Mutations in a minibinder against a Burkholderiales acetyltransferase

The target was a predicted acetyltransferase from Burkholderiales. Its binding site spread across largely hydrophobic strands and the neighbouring helices and loops, with several arginines among them.

Target sequence: MLLGAFVDGALAGVGGVARGHTMKQRHKAEIWGIYVVPAQRRGGLARQLTEALLARAARMTGVRHVLLSVGADNGAAHALYASLGFAEYGREPDAMLVGGRLLANILMIRPLAAR

The starting minibinder had 73 residues: MSEPAPGRARIEPQSAAAAIRFLQEQIEAIRRASDPGDEEAREEIEYLEHLVQLARALERGEPVVVSYNYDPA

Here is the predicted structure of the unmutated complex.
């Protein structure tokens, strides 16, 4: 599913969450595609979108945790996700080639609270 | 329970079509505002194009496979 962040009635950001689509993967969801327009960055929209996506994942019966990934060069996003309870569980080395530089992809996981 | 801080944002469900339209508008805005050879703009456009493809897969009821992770948060 997709969520949008509206500022003064204008769409300023989007993000998605998808549940694992096979029977063996239905216990997890992945947050993807968070984007905030440059003018609204560092104003808390990425946090608000991520919090809302986590709340939606928590409503998916049987989902036990949420995954996402972030480039190793994106310390701000990494810190944001860490502050929301995501923890690194791995890295894909040399996941991206950017301007002749090889960059890792940091893999993060957040458990959903059981009631 | 404290009231949420006054936020500038409301978070609402979006259709894939609305999300695609928004993302395409951002791609065009970046193209207009950037010079040829702007690597940061190129990377941002590539990420946005990837997000359009994921939104289209969601609209078609296809599996959403996350394979790219540029995140300008």
């Amino acid at each position: 599913m997709l969520l949008g962040a509206f500022v003064d009635g204008a769409l300023a950001g989007v993000g998605g969450v998808a549940r694992g689509h096979t029977m063996k993967q239905r216990h997890k969801a992945e947050i993807w595609g968070i984007y905030v327009v440059p003018a609204q960055r560092r104003g808390g929209l990425a946090r608000q979108l991520t919090e809302a996506l986590l709340a939606r994942a928590a409503r998916m019966t049987g989902v036990r945790h949420v995954l996402l990934s972030v480039g190793a060069d994106n310390g701000a996003a990494h810190a944001l996700y860490a502050s929301l309870g995501f923890a690194e569980y791995g890295r894909e080395p040399d996941a991206m080639l950017v301007g002749g530089r090889l960059l890792a992809n940091i893999l993060m996981i957040r458990p959903l609270a059981a009631r | 329970m404290s009231e949420p801080a006054p936020g500038r944002a409301r978070i609402e469900p979006q259709s894939a079509a609305a999300a695609i339209r928004f993302l395409q508008e951002q791609i065009e805005a970046i193209r207009r505002a950037s010079d040829p050879g702007d690597e940061e703009a190129r990377e941002e456009i590539e990420y946005l194009e990837h997000l359009v493809q994921l939104a289209r897969a969601l609209e078609r009821g296809e599996p959403v496979v996350v394979s790219y992770n540029y995140d300008p948060a």

All structures and outcomes here were predicted by computation, and none was checked by experiment. Mutations always refer to the binder.

1. A9N, R10N, F22W and A55S together scored level with the starting design and were set aside. In the binder's first helix, W22 covered the same hydrophobic patch as phenylalanine, around target V14 and V37. It added a hydrogen bond to the backbone of target L11, without net benefit in this combination.

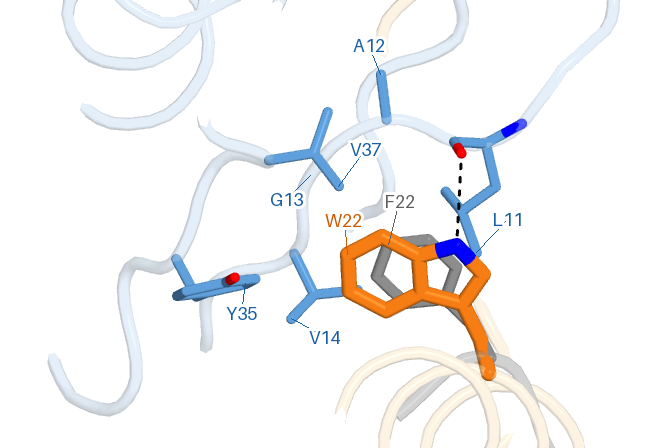
F22W beside target L11, V14, Y35 and V37, with the old side chain gray, the new one orange and target residues blue. Throughout, dashed lines are the polar contacts of just the one model drawn; the discussion ignores those that don't recur across predictions.

2. The variant with I11A, A16R, L54E and A73S was inferior by the score. On the binder's second strand, I11 had reached target L3, A5, Q48, L49 and A52, whereas alanine kept only L3. In the second helix, E54 merely grazed target W32, where leucine had rested. Either loss of hydrophobic contact could have been responsible.

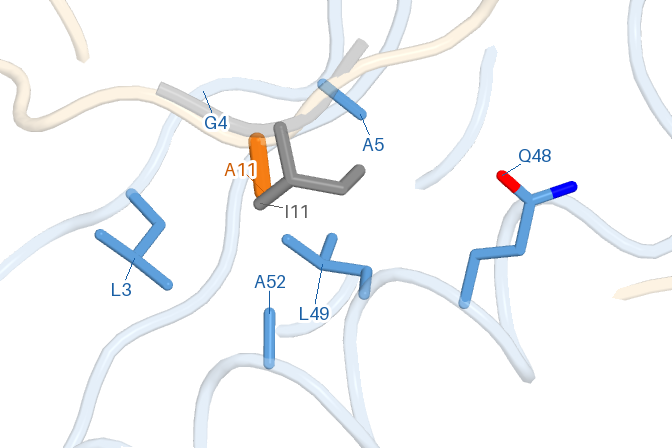
I11A among target L3, A5, Q48, L49 and A52.

3. I11M, E12R, Q14R and P72Q left the score essentially unchanged. Methionine filled most of isoleucine's place, and the arginines kept the backbone hydrogen bonds to target G4 and L2. Such bonds need no particular side chain, which may explain the tolerance.

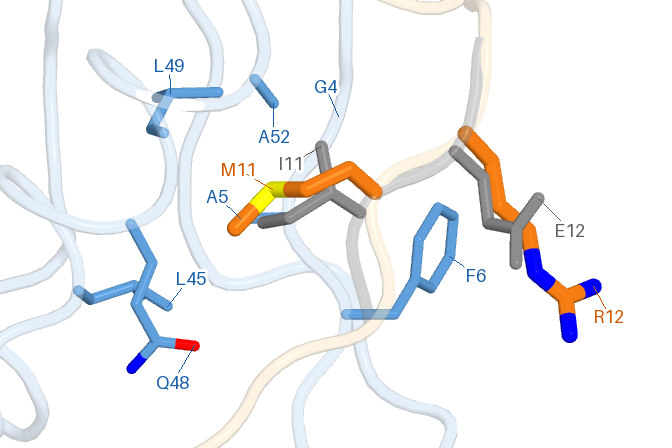
I11M and E12R near target G4, F6, Q48 and L49.

4. P4R, V66P, Y70K and P72Y proved superior by the score, and all were carried forward. In the binder's tail, P72 had touched target R41; tyrosine kept that contact, laid its ring against target Y35 and formed a backbone hydrogen bond with target V36. Position 70, previously unengaged, gained a salt bridge to target D73. Binder R4 stayed clear and P66 kept valine's partners, so a better anchored tail seemed the likeliest cause.

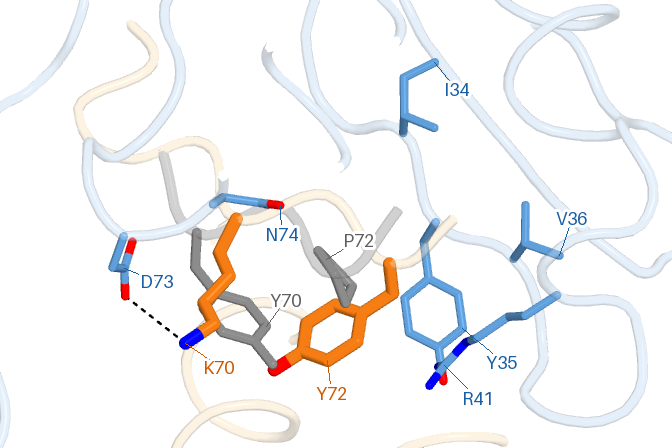
P72Y and Y70K with target Y35, V36, R41 and D73.

5. Against this new best design so far, E43M, Y47I, D71L and Y72D were inferior by the score. Tail positions 71 and 72 both disengaged, giving up hydrogen bonds to target Y81, N74 and V36. Binder I47 also lost tyrosine's bond to the backbone of target I34. The wider reach of binder M43, to target R101 and L103, apparently could not compensate.

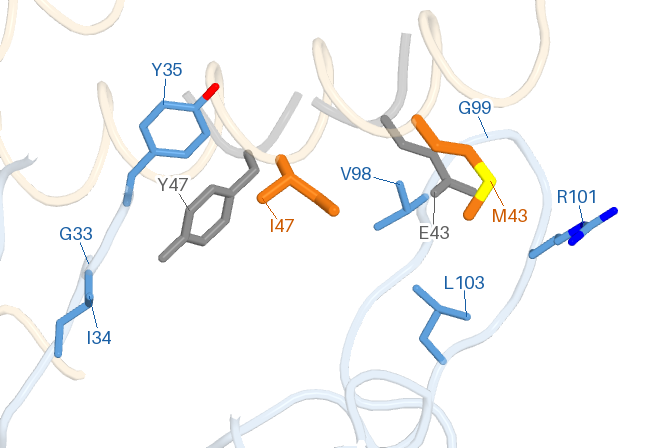
E43M and Y47I near target I34, Y35, V98 and R101.

6. By the score, the pair E12Q and P63M was inferior. Binder Q12 still met target G4 and F6, and M63 still met target H21. Binder P66 slipped off target W32, but the contacts offered no clear explanation.

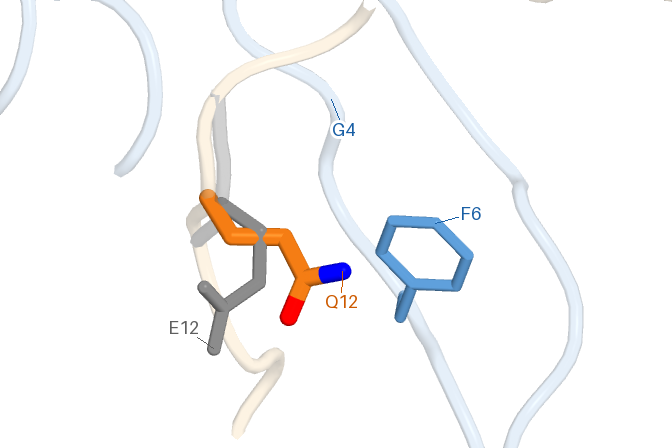
E12Q beside target G4 and F6.

7. R10L with Y68F made no appreciable difference to the score. Binder position 10 kept its backbone bond to target F6, and F68 leaned on target M96 as tyrosine had, suggesting that the hydroxyl was dispensable.

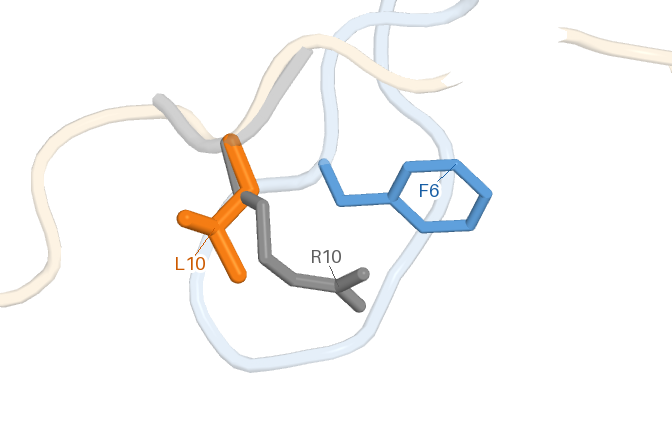
R10L beside target F6.

8. Q26T, L51N, A55V and L58F scored on a par with the best design so far. In the second helix, the larger V55 settled against target L2 and W32, and F58 additionally reached target A18 and W32, while N51 drew back from target G33. Gains and losses may have cancelled.

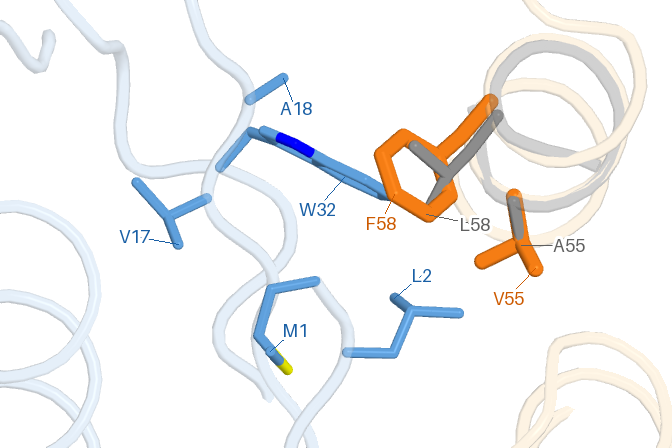
L58F and A55V against target M1, L2, A18 and W32.

9. With R10D and Q14R, the score stayed about the same. The backbone bonds to target F6 and L2 survived, even with the charge at binder position 10 reversed. That position appeared to work mainly through its backbone.

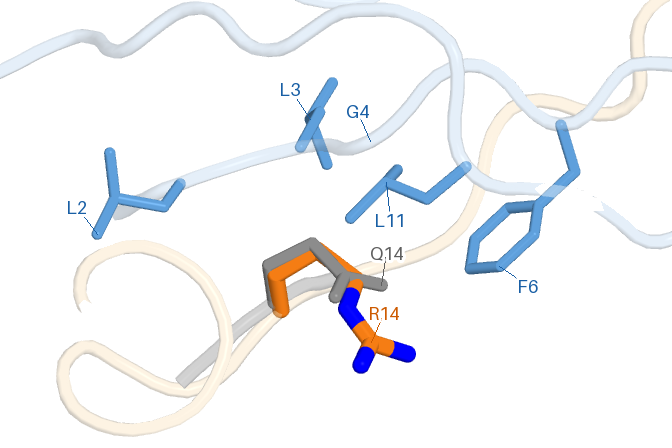
Q14R near target L2, L3, G4 and F6.

10. The combination A16L, F22Y and Y72L was far inferior by the score. Binder L72 lost tyrosine's hold on target Y35, V36 and R41. Binder Y22 brought a polar hydroxyl to a hydrophobic patch and no longer met target G13 or Y35. Both changes may have hurt.

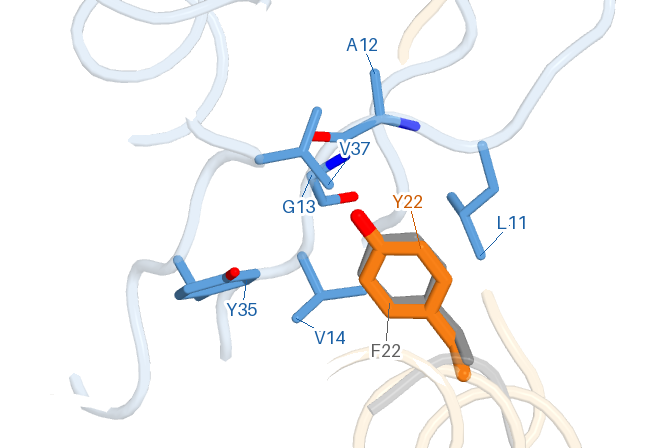
F22Y beside target L11, G13, V14, Y35 and V37.

11. I11A, A16G, E43R and Y72N gave a variant that was greatly inferior by the score. Alanine left the hollow by target L49 and A52 largely empty, binder N72 detached, and the tail's salt bridge to target D73 disappeared. Binder R43 also put positive charge near target R101. Several penalties probably accumulated.

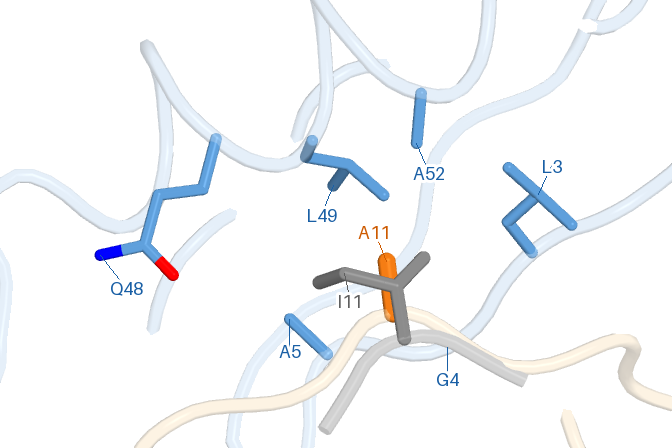
I11A facing target L3, A5, L49 and A52.

12. M1S, Q14L and A73I were superior by the score and became part of the best design so far. Just after the binder's second strand, L14 kept the backbone bond to target L2 and traded target F6 for the nonpolar L11 and V14. At the tail's tip, I73 retained alanine's backbone bond to target R42 and nestled among target A46, A76, A77 and L80. Either hydrophobic gain could have helped; binder S1 made no lasting contact.

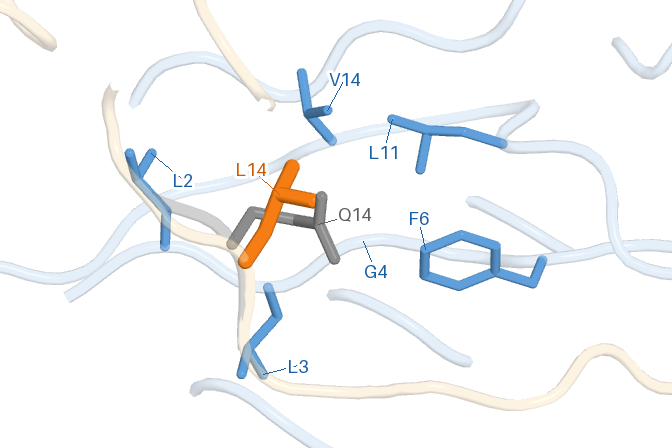
Q14L among target L2, F6, L11 and V14.

13. R8N, Y72D and I73D came out inferior by the score. Both tail residues let go, losing their backbone bonds to target I34, V36 and R42 along with their side-chain contacts. Aspartate is costly to remove from water and presumably suited these largely nonpolar surfaces poorly, despite the nearby arginines.

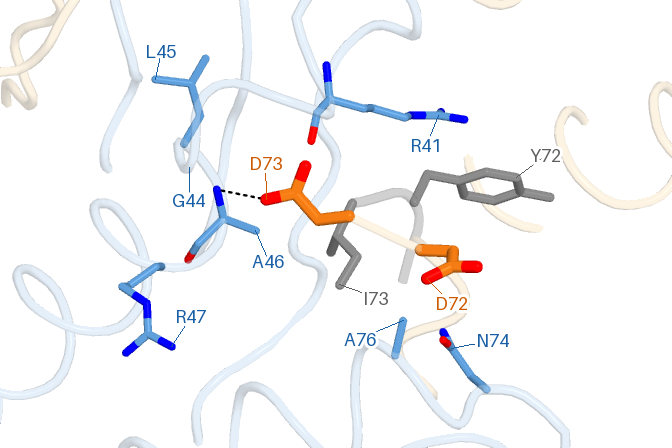
I73D and Y72D near target R41, A46, N74 and A76.

14. A variant carrying F22L, P63S and D71M was inferior by the score. Of the broad patch that binder F22 had covered, the smaller leucine reached only target L11. Binder M71 still touched target Y81 but lacked aspartate's hydrogen bond to it. Either loss might have mattered.

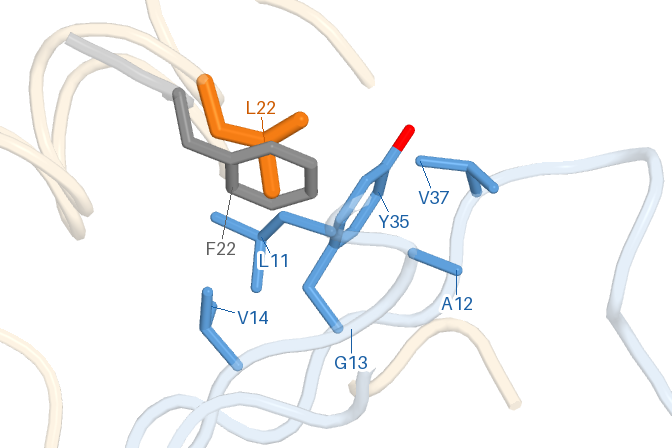
F22L beside target L11, V14, Y35 and V37.

15. Together, L14F and L48D were inferior by the score. Binder F14 kept leucine's partners, while D48, in the second helix, gained a hydrogen bond to target Y35. Partly burying a charge where leucine had been may have cost more than that bond returned.

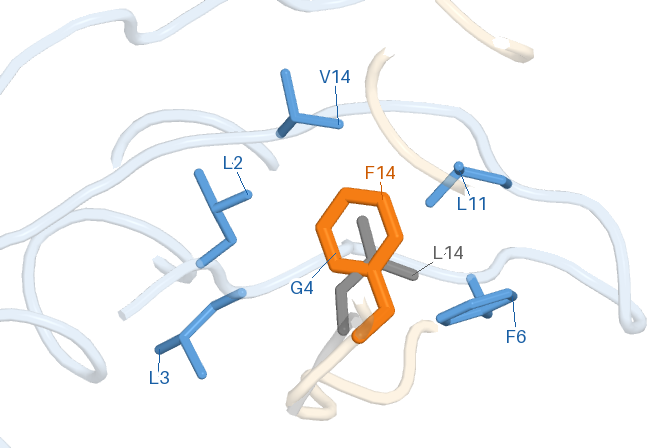
L14F among target L2, L3, L11 and V14.

16. F22L, V64F and Y72K proved inferior by the score. Binder F64 and K72 preserved their predecessors' contacts, including the backbone bonds to target I34 and V36. Binder L22 again reached only target L11, making the missing ring the leading suspect, though it was not tested alone.

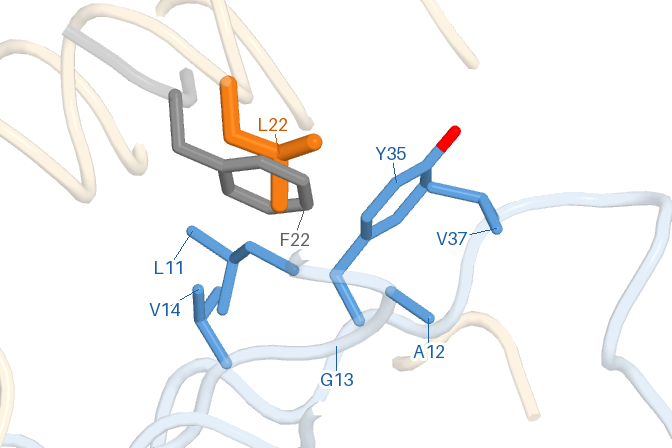
F22L facing target L11, A12, G13, V14, Y35 and V37.

17. P13E with L51V was superior by the score, and both were kept. On the binder's second strand, proline had only brushed the target; glutamate lay against target L3 and formed a salt bridge with target R56. Removing proline may also have eased the strand's geometry. Binder V51 kept target G33 but lost W32, so position 13 seemed the likelier contributor.

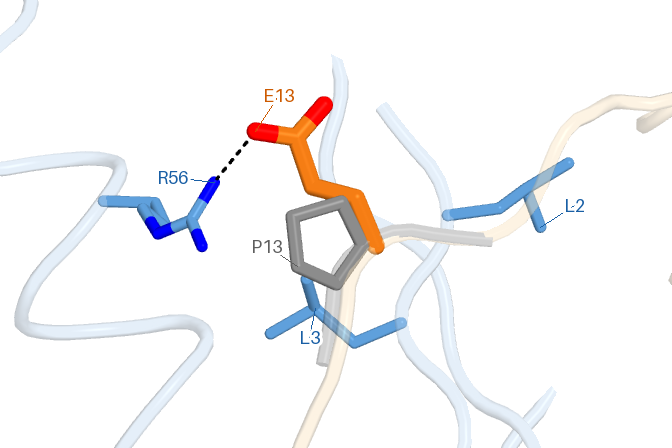
P13E beside target L2, L3 and R56.

The overall best design combined M1S, P4R, P13E, Q14L, L51V, V66P, Y70K, P72Y and A73I. It was far superior to the start by the score, and its interface was predicted with confidence.

Final sequence: SSERAPGRARIEELSAAAAIRFLQEQIEAIRRASDPGDEEAREEIEYLEHVVQLARALERGEPVVPSYNKDYI

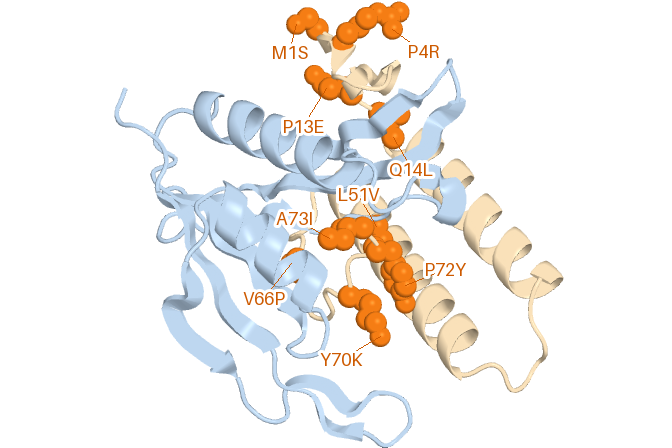
The final complex, with the target pale blue, the binder pale orange and side chains that differ from the start as orange spheres.

For this target, the predictions favored a binder whose positions 10, 12 and 14 paired through the backbone with target F6, G4 and L2. Along that stretch they preferred a sizeable hydrophobic side chain at 11, glutamate at 13 facing target R56, and leucine at 14. In the helices they favored phenylalanine at 22, with tryptophan tolerated, alongside Y47, L48 and L54. In the tail they favored K70 opposite target D73, D71 bonded to target Y81, tyrosine at 72, and isoleucine at 73 in the pocket by target L80.

The predictions argued against shrinking binder positions 11 or 22, putting acidic residues on the hydrophobic contacts at 48, 54 or 73, and any change that released the tail. Because mutations always came in groups, each preference remained an inference.